Changing a minibinder against a Pseudomonas DUF3077 protein

The target, a DUF3077 domain-containing protein from Pseudomonas: MGNEIPADHGQLGWTVGACTFMEGATKGTRLFRVEPGNCANHAMEQASVLLDSARRASFIGVMDNEPVLVWASHYLSDMAKALMDDAHMGILKKV

The starting design, an 88-residue minibinder: DDDDDDDDEYDEFLVKIAMILAPVAYRLYKAYKESGENDLLKKQLKILLKVLAALIKKSNKIPEAMKKIKKIVDPDFVEVIEEALEEV

This is the structural model for those sequences.
């Protein structure tokens, strides 16, 4: 058991900074990366908020024929997935 | 399609999404400019700007949303958003 750094949410692990989103100028590159060193629990909470917004936007977009809300859902879910995956990697790394 | 004062929760939801996407659009804009106006980034920026502008316009809270956006992006990008608002 190594030194545990105090964390504000129970020390579940930290984001590792490996997950990315949004295609870059060069094929195979990305513009954004999850910031490393965030509490994994907090990152998962943020991912949940983003996903809920995406879920709601996709439903309204389809029901009201608003393609821009479907696009918004795409961006929000891309962010949520990257954040969730990165947090999960941090949790697994701790074990 | 019409403004409905009874639906402030929906309008605030649209502004919430816009505030999440605005810094993303701004960073994409900067990447586009730094790349020498790369065609792939241009296409992505065009889509994201349309989404952002449409969210702001549909919210019927343009002054409020733009006031918040001005605090976190350069004036050049504010003009880009304002042009996009005229097109949606």
């Amino acid at each position: 058991m190594g030194n545990e750094i105090p964390a504000d949410h129970g020390q579940l692990g930290w984001t590792v900074g490996a997950c990315t989103f949004m295609e870059g100028a060069t094929k195979g590159t990305r513009l954004f990366r999850v910031e490393p060193g965030n509490c994994a629990n907090h990152a998962m909470e943020q991912a949940s908020v983003l996903l809920d917004s995406a879920r709601r936007a996709s439903f309204i977009g389809v029901m009201d024929n608003e393609p821009v809300l479907v696009w918004a859902s795409h961006y929000l879910s891309d962010m949520a997935k990257a954040l969730m995956d990165d947090a999960h990697m941090g949790i697994l790394k701790k074990v | 399609d019409d403004d409905d004062d009874d639906d402030d929760e929906y309008d605030e939801f649209l502004v919430k999404i816009a505030m999440i996407l605005a810094p993303v659009a701004y960073r994409l804009y900067k990447a586009y400019k730094e790349s020498g106006e790369n065609d792939l980034l241009k296409k992505q920026l065009k889509i994201l700007l349309k989404v952002l502008a449409a969210l702001i316009k549909k919210s019927n809270k343009i002054p409020e949303a733009m006031k918040k956006i001005k605090k976190i992006v350069d004036p050049d990008f504010v003009e880009v958003i304002e042009e996009a608002l005229e097109e949606v």

The binder lays two helices across a largely hydrophobic site. The target's helices contribute Leu50, Ile60, Val68, Leu69, Trp71, Ala72, Tyr75, Leu76 and Met79, and its loops add Met22 through Ala25 and Phe32. Target Arg56 and Glu66 offer charged partners. Every structure and binding effect described here is a computational prediction, not a measurement.

Each candidate is made from the baseline, the best design so far, and compared with it. Changes always refer to binder residues.

What happens with F13S and V51Y? On the binder's first helix, Phe13 packs against target Ser53, Arg56 and Ala57; on the second, Val51 meets target Trp71 and Ala72. The pair is predicted to destabilize the complex severely, and no reliable binding pose emerges. Tyrosine may be too large for valine's space, though the loss of the phenyl ring could also contribute.

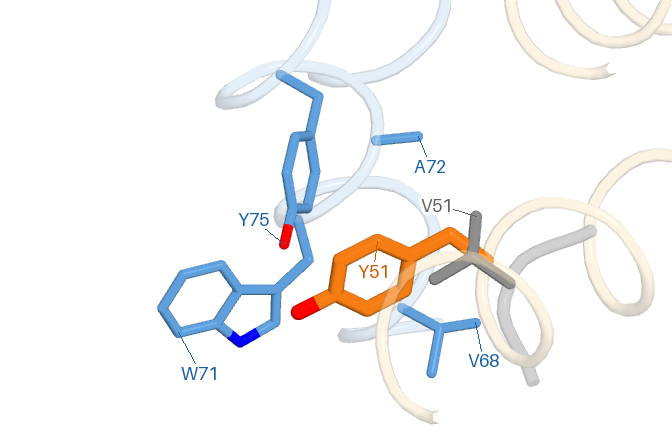
V51Y beside target Val68, Trp71, Ala72 and Tyr75, with the old side chain gray, the new one orange and target residues blue. Here and below, any dashes link polar atoms that lie close in one sampled model; a bond that most other predictions lack is treated as absent in the text.

How do L14Q and I17F fare? Both are on the first helix, where Leu14 contacts target Leu69 and Ile17 contacts target Leu76. Predicted affinity decreases sharply, and the binder cannot be placed with confidence. A polar amide against leucine and a rigid ring in isoleucine's space are both plausible causes.

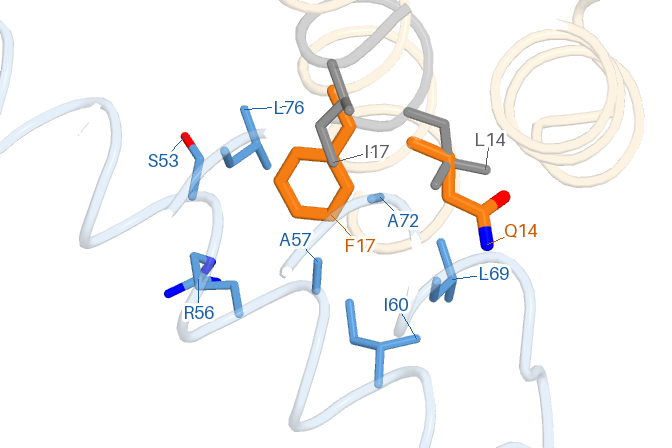
L14Q and I17F near target Ala57, Ile60, Leu69, Ala72 and Leu76.

What about I47Y with K58H, on the second helix? Ile47 rests on target Trp71, while Lys58 lies against target Val68 and forms a salt bridge with target Glu66. This candidate is predicted to weaken binding. Tyr47 only grazes target Trp71 and Tyr75, and His58 scarcely reaches Glu66. Histidine is shorter than lysine and mostly uncharged, so the lost bridge and thinner packing probably share the blame.

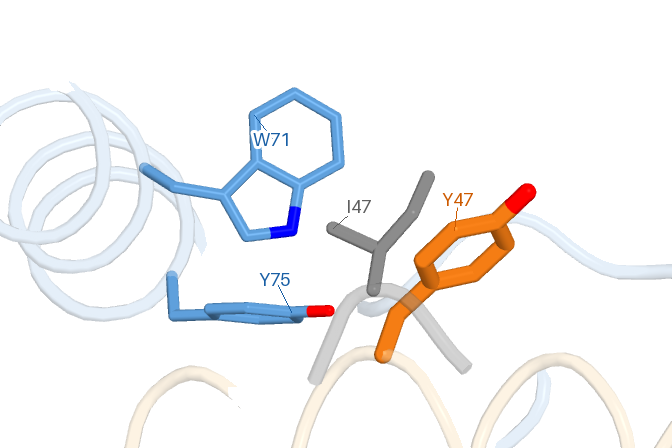
I47Y with target Trp71 and Tyr75.

Next, what do L28K and S35R do? Late in the first helix, Leu28 packs on target Met22, and nearby Ser35 brushes target Ala25. The combination is computed to be unfavorable. Lys28 touches target Met22 and Leu31 and hydrogen-bonds to the backbone of target Glu23, but binder Gln44 loses its own bond to that backbone, and Arg35 finds no lasting partner. One hydrogen bond seems merely to replace another, perhaps at the cost of putting a charge among nonpolar groups.

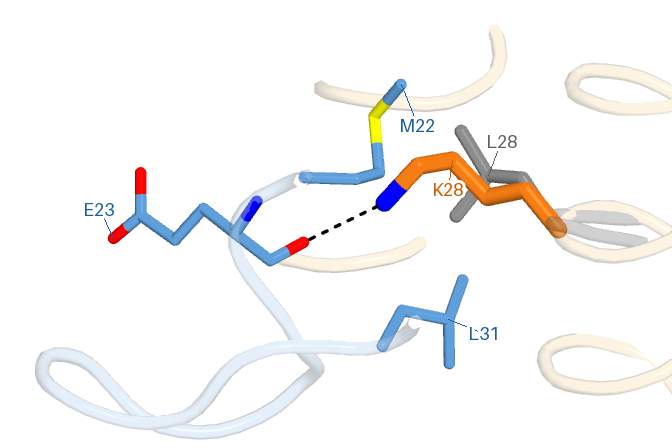
L28K with target Met22, Glu23 and Leu31.

Where do E9D and L41H lead? Glu9 forms a salt bridge with target Arg56, and Leu41, early in the second helix, covers target Gly24 and Ala25. Predicted affinity decreases. Asp9 keeps the bridge, but His41 leaves its loop partners and only skims target Leu31. Binder Tyr10 gains target Leu69, while binder Leu21 loses target Ala72. Poorer packing against the loop is the likelier cause.

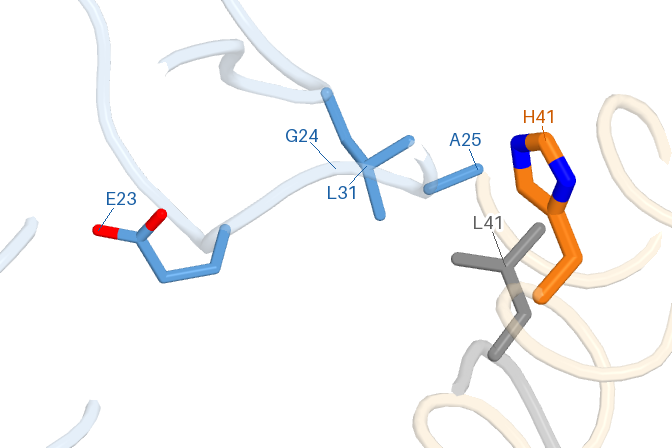
L41H with target Glu23, Gly24, Ala25 and Leu31.

What is the effect of K16L and L21I? On the first helix, Lys16 lightly touches target Val49 and Ser53, and Leu21 packs on target Ala72 and Tyr75. The changes are predicted to destabilize the complex. Leu16 makes no stable contact, Ile21 keeps Ala72 but loses Tyr75, and binder Glu9 loses its salt bridge. Isoleucine branches closer to the backbone than leucine does, which may cost it the reach to the tyrosine.

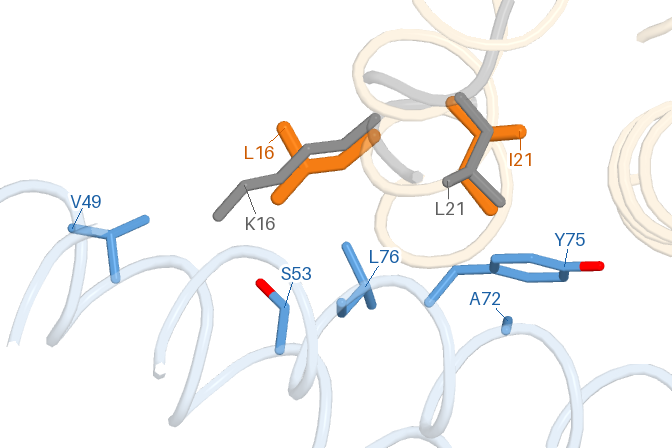
K16L and L21I with target Val49, Ser53, Ala72, Tyr75 and Leu76.

How does the complex respond to F13Y and L41W? Phe13 sits on target Ser53, Arg56 and Ala57, and Leu41 on target Gly24 and Ala25. The candidate is predicted to weaken binding greatly. Tyr13 retains only Arg56, Trp41 moves to target Leu31, and binder Glu9 loses its bridge. Binder Leu55 now meets target Leu69, and binder Lys58 pairs with target Asp64. These scattered shifts suggest that the larger side chains push the binder out of its seat.

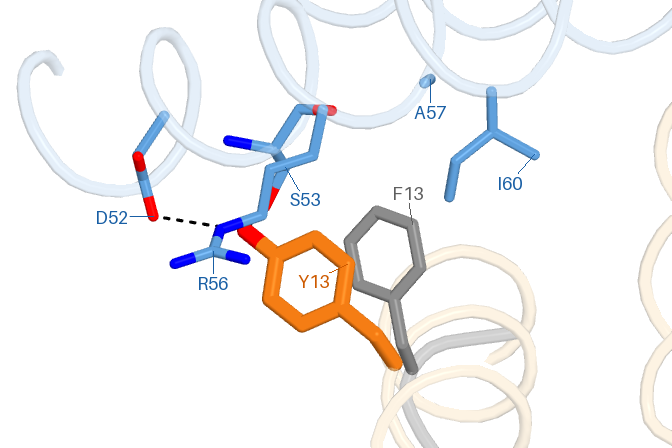
F13Y with target Ser53, Arg56, Ala57 and Ile60.

What follows from L14E and V24S? Leu14 contacts target Leu69, and Val24, farther along the same helix, nestles among target Met22, Phe32 and Met79. The result is computed to be strongly unfavorable, with no dependable pose. Both changes put polar groups against greasy surfaces, where shedding water is probably costly. As with glutamine, a polar residue at 14 accompanies a large predicted loss, though neither appears alone.

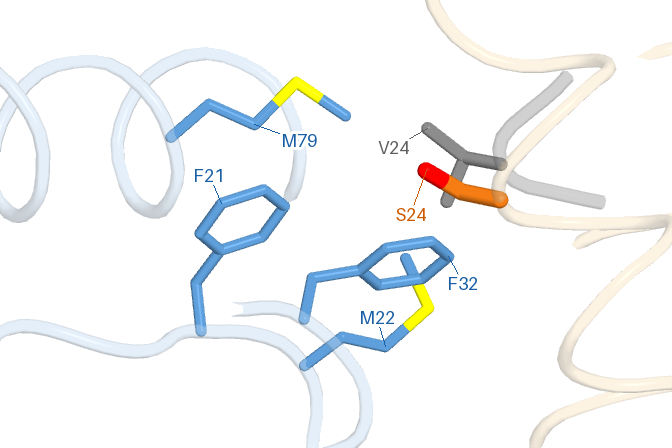
V24S with target Phe21, Met22, Phe32 and Met79.

And V24I together with L48R? Val24 touches target Met22, Phe32 and Met79, while Leu48, midway along the second helix, lies on target Tyr75. Predicted affinity decreases. Ile24 keeps the same partners, Arg48 reaches both Tyr75 and Met22, and binder Val51 gains Tyr75. The contacts do not explain the loss, although crowding or a partly buried charge might.

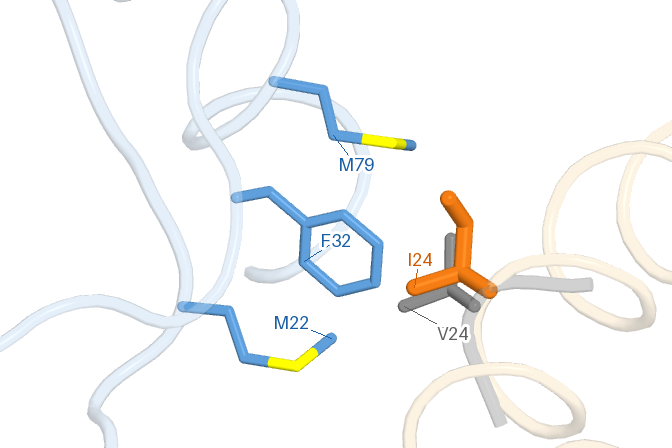
V24I with target Met22, Phe32 and Met79.

What comes of Y10R and I17L? Tyr10, early in the first helix, packs on target Ile60, and Ile17 on target Leu76. Predicted affinity is about the same, so the baseline stays. Arg10 exchanges its packing for a salt bridge with target Asp64, and Leu17 spreads light contacts over target Ser53, Ala57, Leu69, Ala72 and Leu76. The new bridge may offset the looser fit.

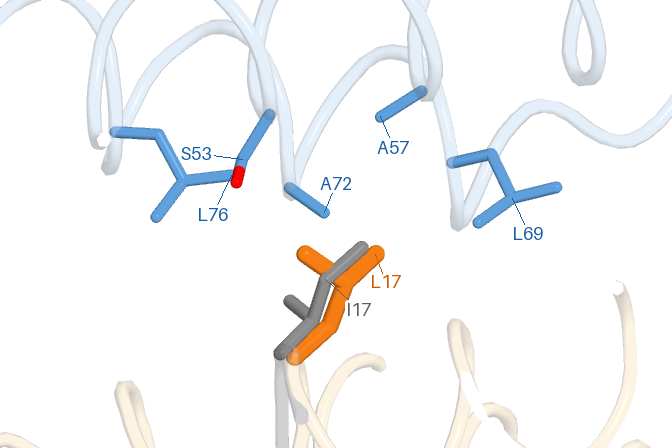
I17L with target Ser53, Ala57, Leu69, Ala72 and Leu76.

How do Y10E and F13D compare? The original rings cover target Ile60 and the patch of target Ser53, Arg56 and Ala57, respectively. The pair is computed to be roughly neutral. Glu10 still touches Ile60 but sits near the like charge of target Asp64. Asp13 bridges to Arg56 in place of binder Glu9, while binder Leu14, Ile17 and Leu21 pick up target Ile60, Ser53 and Leu76, in that order. Charge pairing and repacking can apparently stand in for the rings.

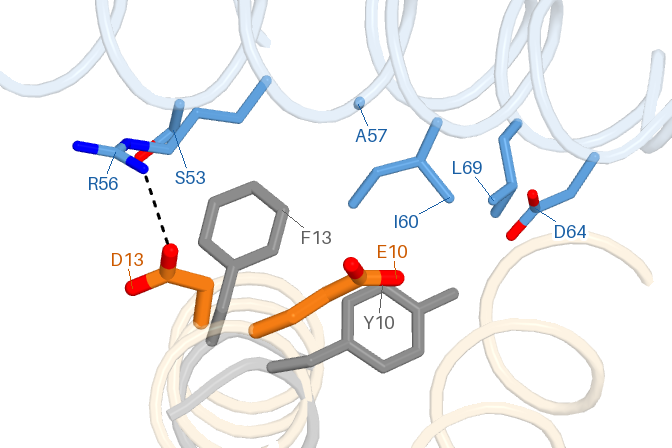
Y10E and F13D with target Ser53, Arg56, Ala57, Ile60 and Asp64.

What do S35V and V51M bring? Ser35 grazes target Ala25, and Val51 packs on target Trp71 and Ala72. They are predicted to destabilize the complex substantially. Val35 has no persistent contact, whereas Met51 extends to target Val68 and Tyr75 as well, and binder Leu48 gains target Met22. More contact need not mean a better fit: methionine, like tyrosine, may be too large here, though S35V cannot be excluded.

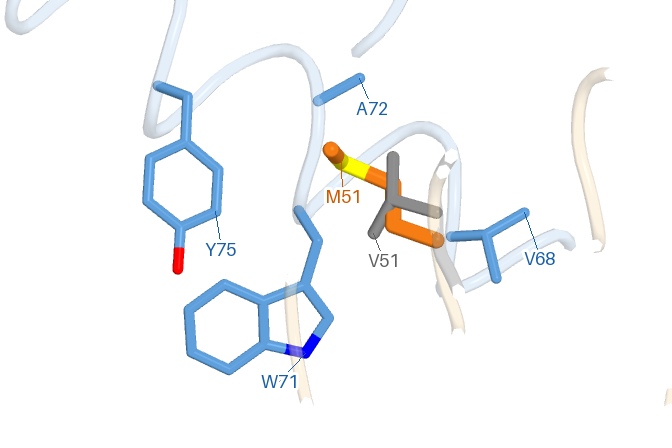
V51M with target Val68, Trp71, Ala72 and Tyr75.

What happens with E12N and R27Q, both on the first helix? Glu12 has no regular target partner, and Arg27 lies against target Phe32. The candidate is predicted to strengthen binding and becomes the baseline. Asn12 still makes no steady contact, and Gln27 still packs on Phe32, so the contacts leave the gain unexplained. A neutral side chain may be easier to bury beside the ring, but that is conjecture.

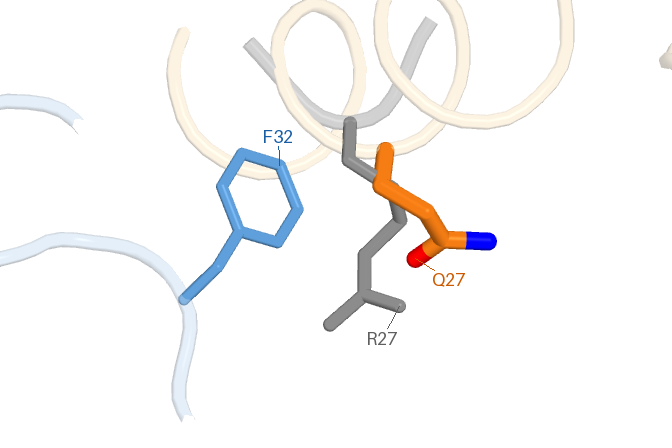
R27Q with target Phe32.

How do L28Y and I47R fare? In this baseline, Leu28 only brushes target Met22, Leu31 and Phe32, and Ile47 rests on target Trp71. Predicted affinity increases, and both changes join the baseline. Tyr28 packs against all the residues that leucine brushed and hydrogen-bonds to the backbone of target Glu23, while Arg47 stays on Trp71. Binder Gln44 trades its backbone bond for another hydrogen bond to Glu23. Binder Ala31 and Leu40 gain target Leu31 and Thr26, respectively, as binder Leu41 loses Leu31.

Lysine at 28 made the same backbone bond in an unfavorable candidate, so tyrosine's advantage may lie in its broad, uncharged ring. Arginine can also interact well with a tryptophan ring, and the credit cannot be divided.

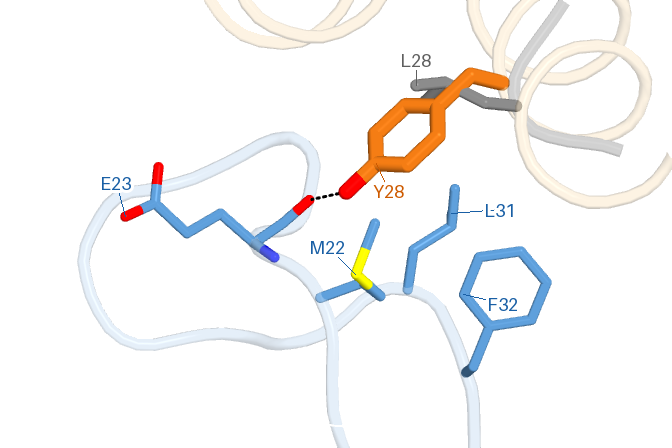
L28Y with target Met22, Glu23, Leu31 and Phe32.

What about L48M and A54L? On the second helix, Leu48 contacts target Tyr75 and Ala54 contacts target Val68. These changes are predicted to weaken binding. Met48 adds target Met22, and Leu54 stays on Val68. Binder Leu21 gains target Ala72, while binder Tyr28 gains packing on target Glu23 but loses Phe32. As with arginine, a longer residue at 48 may crowd the region around Met22, although the bulk at 54 could matter too.

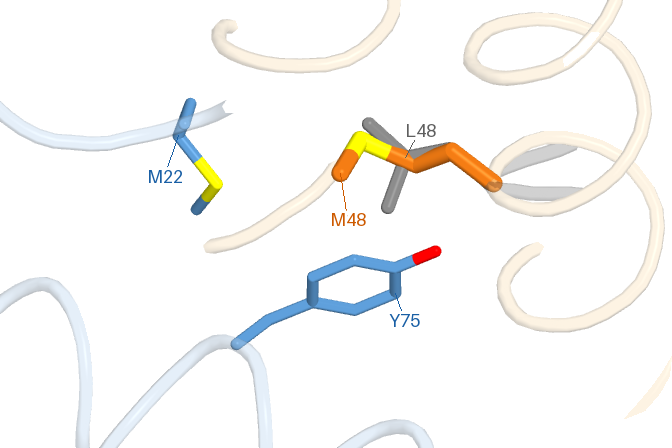
L48M with target Met22 and Tyr75.

Where do V15I and V24P lead? Val15 has no consistent target contact, and Val24 now packs on target Met22 and Phe32. Predicted affinity is essentially unchanged, and the baseline stands. Ile15 remains out of contact, Pro24 keeps valine's partners, and binder Leu21 and Tyr28 add packing on target Ala72 and Glu23, respectively. Proline often disrupts helices, but its compact, nonpolar ring seems to suit this space.

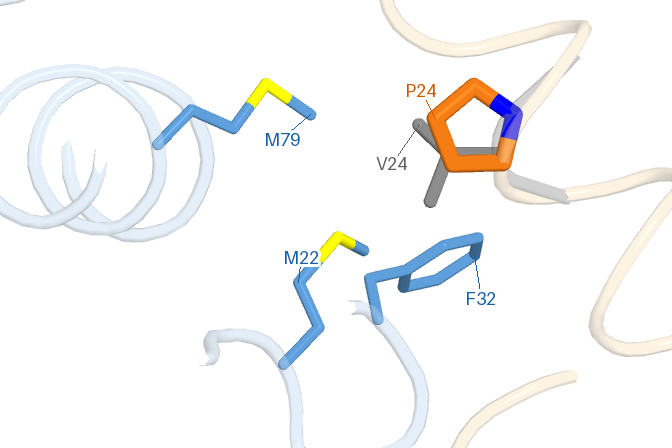
V24P with target Met22, Phe32 and Met79.

What is the effect of D6E and V51I? Asp6, near the binder's amino terminus, has no lasting partner, while Val51 touches target Val68, Trp71 and Ala72. The pair is computed to make little difference and is not kept. Glu6 also lacks a partner, and Ile51 swaps Ala72 for target Tyr75. Binder Gln44 and Arg47 also reach Tyr75, and binder Leu21 picks up Ala72. A modestly larger branched residue appears to fit where tyrosine and methionine may not.

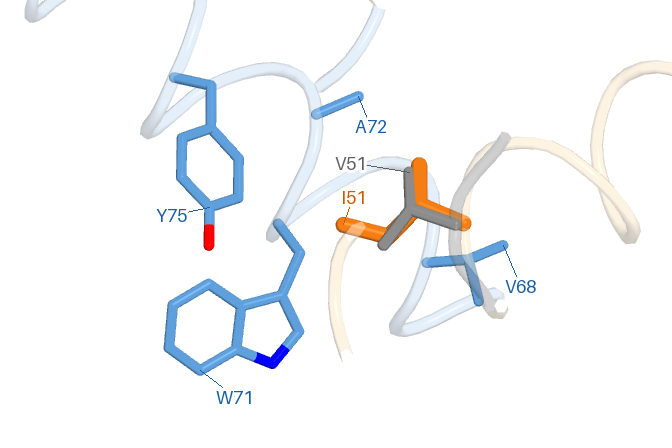
V51I with target Val68, Trp71, Ala72 and Tyr75.

How does the complex respond to F13L and A54V? Phe13 spans target Ser53, Arg56, Ala57 and Ile60, and Ala54 meets target Val68. Predicted affinity holds about level, leaving the baseline in place. Leu13 keeps only Arg56, while Val54 adds target Leu69. Binder Tyr10 and Gln44 gain hydrogen bonds to target Asp64 and Tyr75, respectively, but binder Lys16 loses its bond to target Ser53, and packing shifts elsewhere. The gains and losses probably cancel.

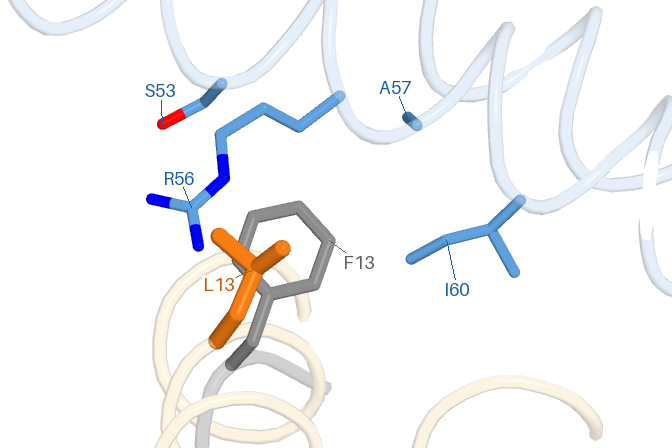
F13L with target Ser53, Arg56, Ala57 and Ile60.

The best design carries E12N, R27Q, L28Y and I47R. It is predicted to bind far more strongly than the starting design, and its interface is modelled with confidence.

Its sequence: DDDDDDDDEYDNFLVKIAMILAPVAYQYYKAYKESGENDLLKKQLKRLLKVLAALIKKSNKIPEAMKKIKKIVDPDFVEVIEEALEEV

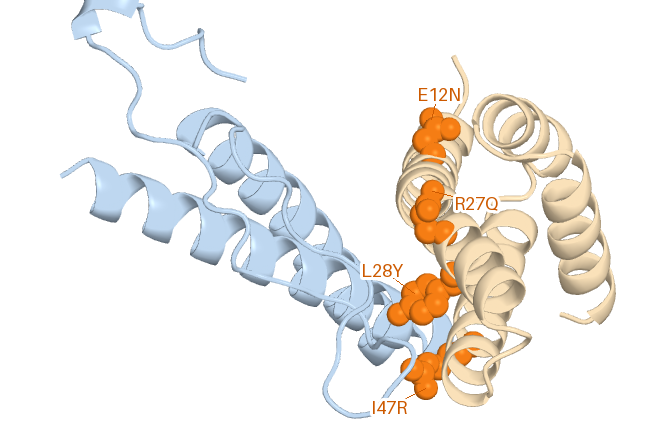
The whole final complex, with the target pale blue, the binder pale orange and the side chains that differ from the start as orange spheres.

Since the changes come in pairs, lessons about single positions remain inferences. The predictions favor a closely fitted aliphatic core: binder Leu14 on target Leu69, Ile17 and Ile20 on target Leu76, and Leu21 and Leu48 on target Tyr75. They favor a compact, nonpolar residue at binder position 24, valine or isoleucine at 51 against target Trp71, and alanine or valine at 54 against target Val68.

Around that core, the predictions favor binder Gln27 and Tyr28 against target Phe32, with the tyrosine also bonding to the backbone of target Glu23. They also favor binder Leu41 over target Gly24 and Ala25, binder Arg47 on target Trp71, and binder Lys58 paired with target Glu66. Binder positions 10 and 13 are more adaptable, accepting some charged replacements, although serine and tyrosine at 13 both appear in large predicted losses.

On these predictions, the changes to avoid are polar residues at binder positions 14 and 24, aromatic rings at 17, 41 and 51, and long side chains at 48 and 51. This target appears to reward a side chain that fits its space more than one that simply touches more.